# Editing a minibinder against MerD

The target is the HTH-type transcriptional regulator MerD from Pseudomonadota.

Target sequence: MSAYTVSQLAHNAGVSVHIVRDYLVRGLLRPVACTTGGYGVFDDAALQRLCFVRAAFEAGIGLDGTVANSRW

Starting binder sequence: STYALVARAAERKAEKLKNEEPEIVRNVLSDGVDILSTLLFDEGILSERETKRLVRRLRPVVDREVAKVEAALNQ

Predicted complex (target, then binder):
Amino acid sequence: MSAYTVSQLAHNAGVSVHIVRDYLVRGLLRPVACTTGGYGVFDDAALQRLCFVRAAFEAGIGLDGTVANSRW
Amino acid sequence: STYALVARAAERKAEKLKNEEPEIVRNVLSDGVDILSTLLFDEGILSERETKRLVRRLRPVVDREVAKVEAALNQ
Repeated sequence: MSAYTVSQLAHNAGVSVHIVRDYLVRGLLRPVACTTGGYGVFDDAALQRLCFVRAAFEAGIGLDGTVANSRW
Repeated sequence: STYALVARAAERKAEKLKNEEPEIVRNVLSDGVDILSTLLFDEGILSERETKRLVRRLRPVVDREVAKVEAALNQ
């Protein structure tokens, strides 16, 4: 099982940390555990979920607008 | 169309995850669809009604892709 911090999640998904933090605030992503230092950690499913969302936007669900650019 | 683009992305993601547990694949796709629908609604691209319809139409696609992964594991 892989565990990612917010920064690692963003890096591996190819998105800005601001996108990951925005999704956390909005309740679209949730950590699977917290470290002893109080930081949230995410599993590989969270990474794959972000990759799926990014791929859908890049495939063109925002082609007639600016949605894709505003999210990544 | 939005449905077609998301369905295609889901199919591609399921193929990349074909060696994963089917329930993991279901969670990735189902939660990913929920995220996409929320974002499209918040940006004003889809109404609430259109968003609900999109999620409803995509559920069979998610189910189909998960079933393919389940079948592959049983071979």

Every structure and binding effect described here is computed, not measured.

## Val6Leu and Leu36Phe

In the binder, Val6 on helix 1 touches MerD's Ile61, while Leu36 on helix 2 rests against MerD's Phe52, Val53, Ala56 and Phe57. For the Val6Leu and Leu36Phe mutant, the predicted strength of binding shrinks sharply. No reliable complex emerges. Both side chains grow, so crowding is plausible, but neither edit can be blamed alone. The starting design remains the parent sequence, which is replaced only when a mutant outperforms it.

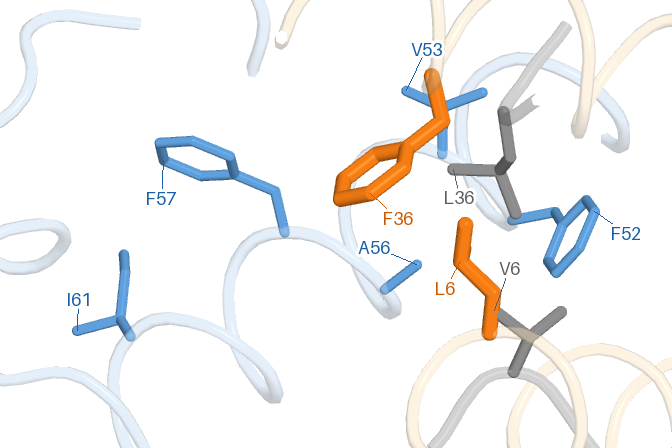
Val6Leu and Leu36Phe, with old side chains in gray, new ones in orange, and target Phe52, Val53, Ala56, Phe57 and Ile61 in blue. Only one of the repeated predictions is pictured each time, with dashes for its possible hydrogen bonds; some don't hold up in repeat predictions, and the text doesn't count them.

## Leu29Lys and Glu43Asp

On helix 2, Leu29 contacts target Phe52, and Glu43 touches target Val67 and forms a salt bridge with target Arg71. For Leu29Lys with Glu43Asp, predicted binding is much lower. The binder's placement becomes uncertain. A charge beside the aromatic ring may be costly, as may the shorter reach of aspartate.

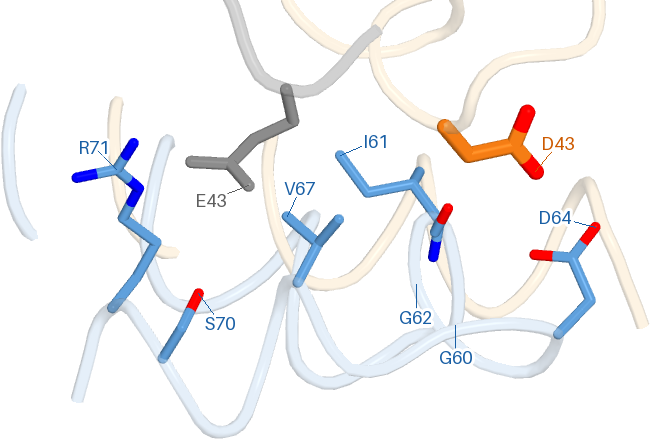
Glu43Asp overlaid on the parent's pose, near target Val67 and Arg71.

## Leu40Arg

The binder's Leu40, on helix 2, leans on target Ile61. Once Leu40Arg is in place, the binder is expected to hold MerD far more loosely. It has no dependable bound position, probably because a long, charged side chain suits this hydrophobic contact poorly.

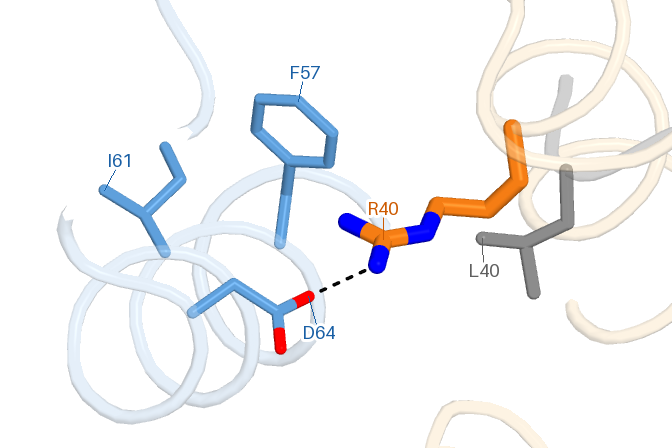
Leu40Arg beside target Phe57, Ile61 and Asp64.

## Leu5Ile and Ile24Phe

Leu5 on helix 1 lies against target Ala59, Gly60 and Ile61, whereas Ile24 on helix 2 makes no consistent contact with MerD. The mutant carrying Leu5Ile and Ile24Phe is predicted to be strongly affinity-enhancing.

Ile5 keeps the same partners, and Phe24 now reaches target Asp44, Ala45 and Gln48. Elsewhere, the binder's Ile45 picks up target Gly62, and Glu43 lets go of target Val67. The extra surface covered by the aromatic ring is the likeliest explanation, although neither edit is tested alone. Both enter the parent sequence.

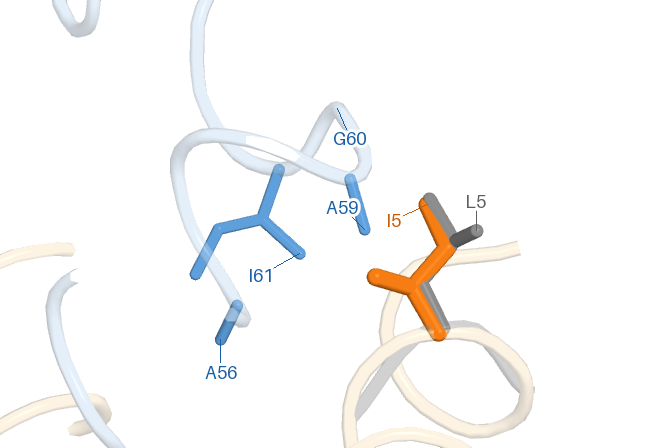
Leu5Ile beside target Ala56, Ala59, Gly60 and Ile61.

## Asp31Glu

Asp31 on helix 2 lies against target Arg49 and forms a salt bridge with it. Relative to the parent sequence, modelled binding persists essentially unchanged with Asp31Glu. The longer glutamate still touches the arginine but loses the bridge, suggesting that this charge pair contributes little. The parent keeps Asp31.

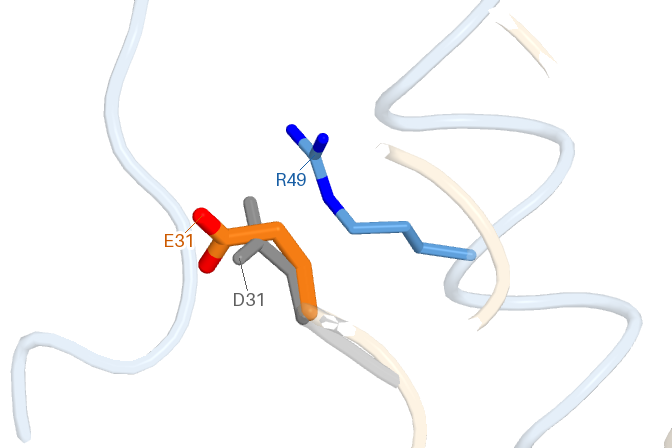
Asp31Glu next to target Arg49.

## Val6Leu and Val28Ala

The binder's Val6 now only grazes target Phe52 and Ile61, while Val28 on helix 2 sits against target Gln48 and Arg49. With Val6Leu and Val28Ala, the computed strength of binding falls steeply, and no trustworthy bound arrangement remains. Val6Leu has appeared in two poor mutants, which casts suspicion on it, but alanine could also leave a gap at position 28.

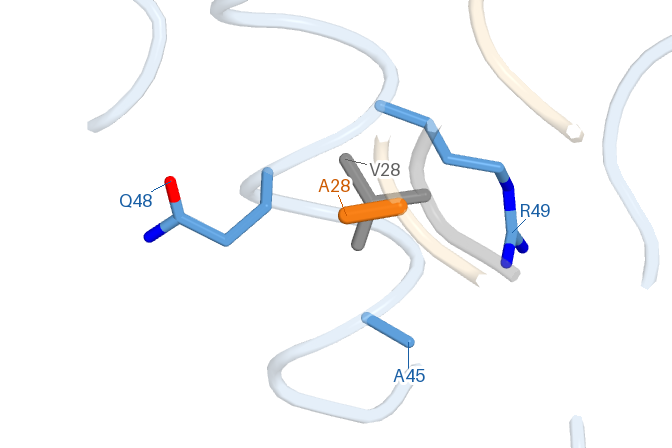
Val28Ala beside target Ala45, Gln48 and Arg49.

## Asn27Ser

Asn27 on helix 2 makes a hydrogen bond to target Arg49. For Asn27Ser, predicted binding is steady. Serine bonds to the same arginine through its backbone, so the asparagine side chain seems dispensable. The edit is not carried forward.

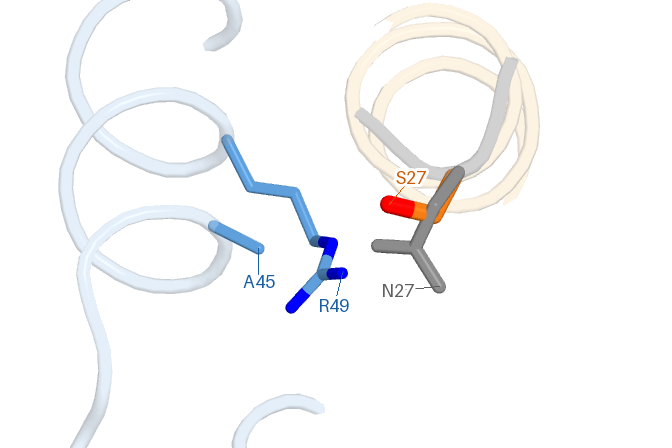
Asn27Ser near target Ala45 and Arg49.

## Val28Asp and Val33Lys

On helix 2, Val28 meets target Gln48 and Arg49, and Val33 meets target Phe52. Once Val28Asp and Val33Lys are introduced, the binder is predicted to bind much more loosely. The complex is too uncertain to read contacts from. Aspartate could in principle pair with the arginine, but stripping water from new charges probably costs more than that would return.

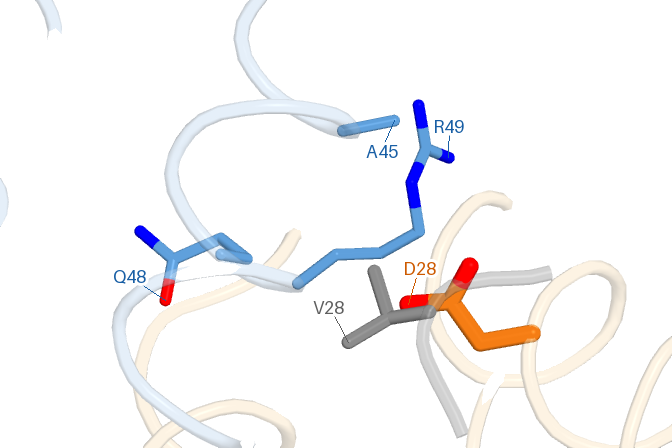
Val28Asp overlaid on the parent's pose, near target Ala45, Gln48 and Arg49.

## Lys13His and Leu39Trp

Lys13 on helix 1 touches target Gln48 and Phe52, hydrogen-bonding to the former. Leu39 on helix 2 nestles against target Tyr23, Leu28 and Phe57. The prediction classes Lys13His with Leu39Trp as strongly affinity-reducing.

His13 still hydrogen-bonds to target Gln48 and touches target Cys51 and Phe52, while Trp39 trades target Tyr23 for Arg26. The binder's Val6 regains target Ile61, but Asp42 loses its salt bridge to target Arg26, and Leu36 loses target Phe52. The bulky tryptophan may displace its neighbors, though histidine could share the responsibility.

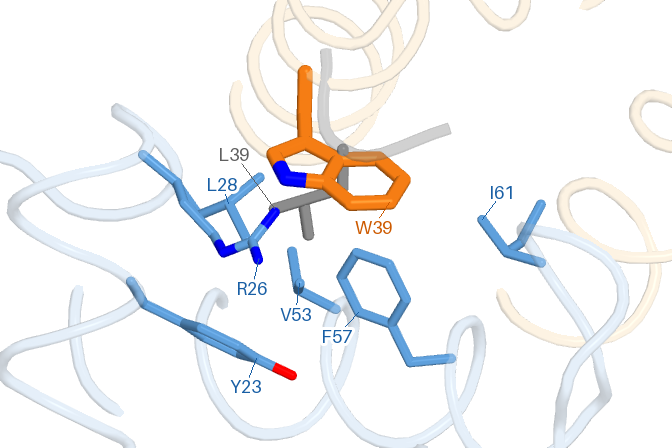
Leu39Trp among target Tyr23, Arg26, Leu28 and Phe57.

## Ile5Val and Leu17Lys

On helix 1, Ile5 covers target Ala59, Gly60 and Ile61, and Leu17 contacts target Gln48. Relative to the parent sequence, predicted binding deteriorates badly with Ile5Val and Leu17Lys. No convincing docked structure results. One edit trims a nonpolar side chain and the other swaps one for a charge, so either could weaken packing.

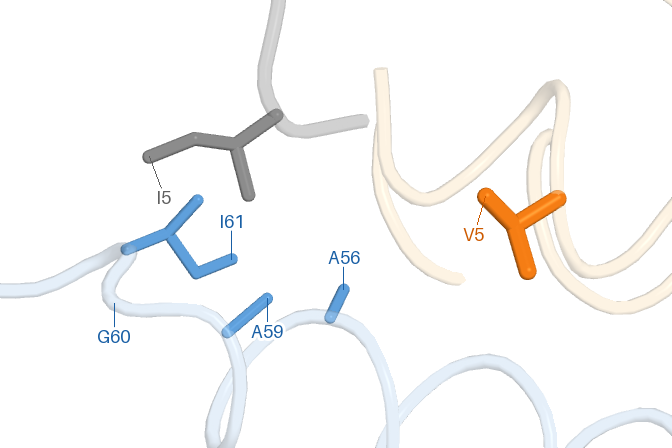
Ile5Val overlaid on the parent's pose, near target Ala59, Gly60 and Ile61.

## Leu29Ile and Leu39Ile

The binder's Leu29 touches target Phe52, and Leu39 touches target Tyr23, Leu28 and Phe57. For the Leu29Ile and Leu39Ile mutant, the modelled strength of binding stays about level.

Ile29 only brushes its partner, while Ile39 preserves the leucine's contacts. The binder's Ile45 shifts from target Gly62 to Val67, and Glu43 loses its salt bridge to target Arg71. Keeping size and hydrophobicity appears sufficient here, but neither edit is retained.

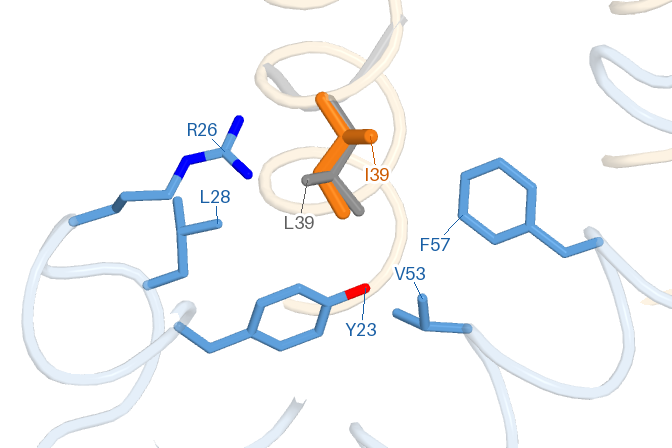
Leu39Ile among target Tyr23, Leu28 and Phe57.

## Leu40Ile

The binder's Leu40 contacts Ile61 in a target loop, and Leu40Ile moves its branch point closer to the backbone. For this mutant, predicted binding is higher.

Ile40 still meets target Ile61, and the binder's Val6 and Ile45 now settle against that residue too. Together with the arginine result, this suggests that the site favors a nonpolar side chain whose shape lets its neighbors close in. Ile40 joins the parent sequence.

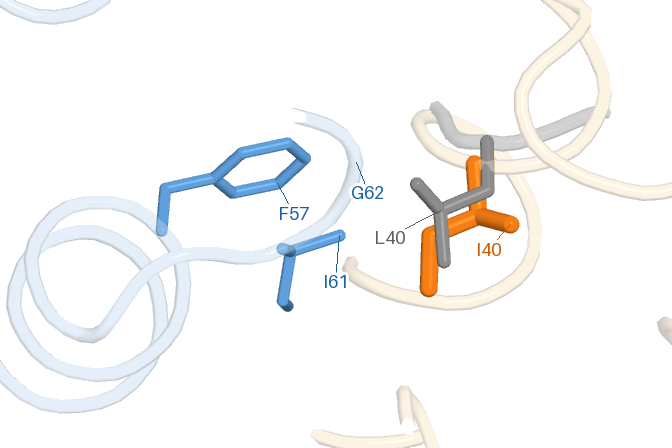
Leu40Ile beside target Phe57, Ile61 and Gly62.

## Ala10Phe

Ala10 on helix 1 sets its methyl group against target Phe52. Once Ala10Phe is made, the binder is expected to bind far more loosely. It cannot be placed reliably on MerD, probably because the space that fits an alanine has no room for a ring.

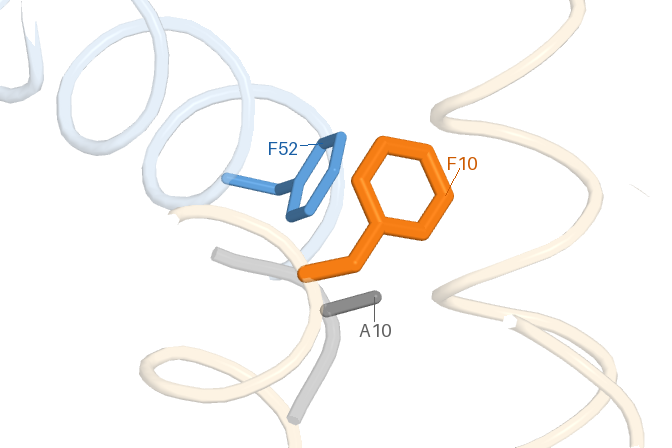
Ala10Phe next to target Phe52.

## Leu17Ile

Leu17 on helix 1 rests on target Gln48. The Leu17Ile mutant is computed to be strongly affinity-reducing. With no well-defined complex, contacts cannot explain so large an effect. Branching near the backbone may disturb the helix or its fit, and the earlier mutant containing Leu17Lys is also consistent with a preference for leucine.

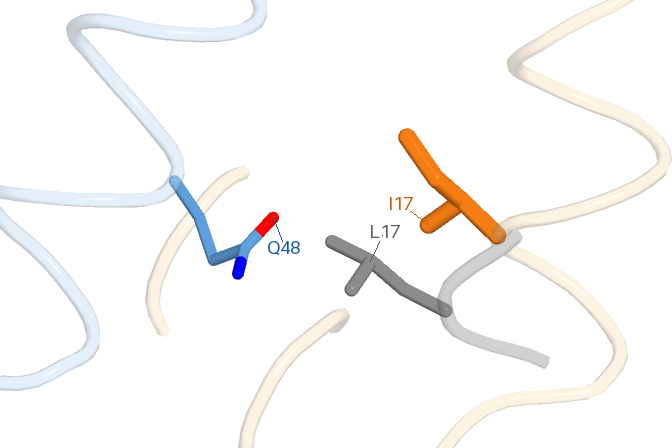
Leu17Ile overlaid on the parent's pose, next to target Gln48.

## Asn27Ser in the Ile40 parent

In this parent sequence, Asn27 still hydrogen-bonds to target Arg49. Relative to the parent, predicted binding remains much the same with Asn27Ser. A backbone hydrogen bond again appears to stand in for the original one, and Asn27 stays.

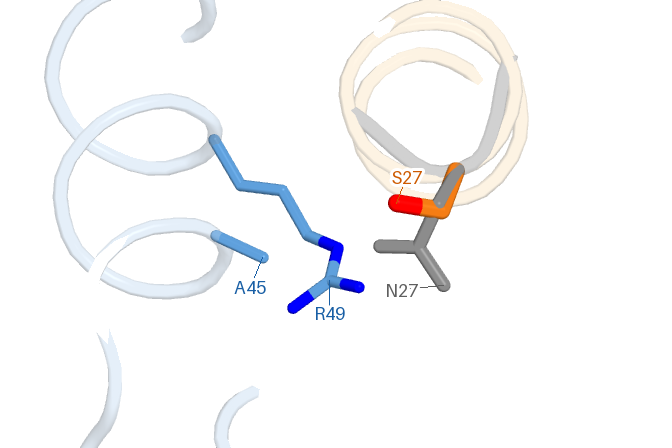
Asn27Ser with target Ala45 and Arg49.

## Ala9Tyr

Ala9 on helix 1 fits against target Phe52 and Ala56. For the Ala9Tyr mutant, the predicted strength of binding shrinks greatly.

Tyrosine keeps those partners and adds target Ala55 and Ala59, and the binder's Ile35 gains target Arg49. However, the binder's Ile5, Leu39 and Ile45 lose target Ala59, Leu28 and Gly62, respectively. The ring probably acts as a wedge, making local contacts at the expense of the wider fit.

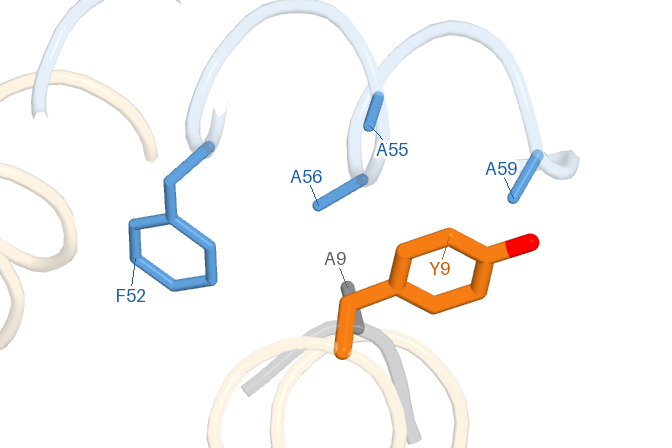
Ala9Tyr beside target Phe52, Ala55, Ala56 and Ala59.

## Leu36Ile and Phe41Gly

On helix 2, Leu36 contacts target Phe52, Val53, Ala56 and Phe57, while Phe41 has no lasting partner on MerD. For Leu36Ile with Phe41Gly, computed binding is steady.

Ile36 covers the same patch, and Gly41 stays out of the interface. Target Arg49 gains contact with the binder's Ile35 and loses it with Val28. Isoleucine presumably fits because it matches leucine's volume, unlike the phenylalanine tried earlier. The parent sequence is kept.

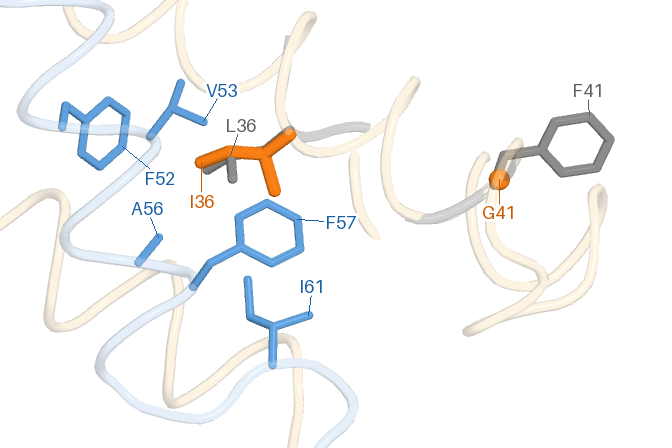
Leu36Ile and Phe41Gly with target Phe52, Val53, Ala56 and Phe57.

## What MerD wants from a binder

The best design carries Leu5Ile, Ile24Phe and Leu40Ile, and is predicted to bind far better than the start.

Final sequence: STYAIVARAAERKAEKLKNEEPEFVRNVLSDGVDILSTLIFDEGILSERETKRLVRRLRPVVDREVAKVEAALNQ

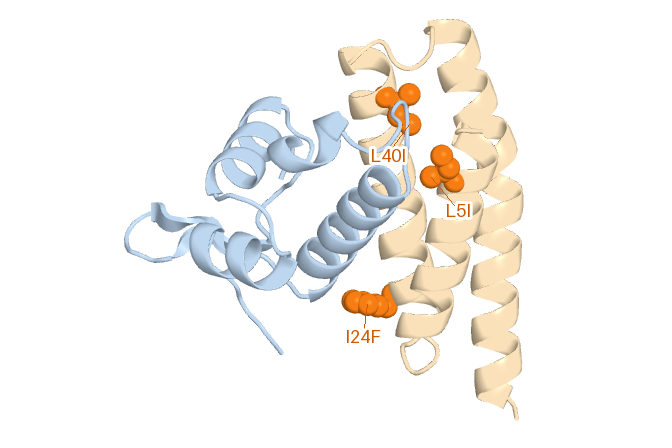
The final complex, with MerD in pale blue, the binder in pale orange, and side chains that differ from the start as orange spheres.

The predictions favor a closely fitted hydrophobic face. At its center, binder positions 36 and 39 suit leucine or isoleucine, together covering target Tyr23, Leu28, Phe52, Val53, Ala56 and Phe57. Binder positions 9 and 10 do best as small alanines. Around target Ile61, the preferred cluster is the binder's Ile5, Val6, Ile40 and Ile45. Near target Gln48, the models favor the binder's Leu17 and probably an aromatic ring at position 24, alongside Lys13 and Val28.

Some polar contacts look more forgiving: the salt bridges from the binder's Asp31 and Glu43 can each disappear with little predicted change, and position 27 accepts serine. The predictions argue against aromatic bulk at binder positions 9 and 10, arginine at 40 and isoleucine at 17. With less certainty, because those edits come in pairs, they also discourage larger side chains at 6, 36 and 39 and charges at 17, 28, 29 and 33.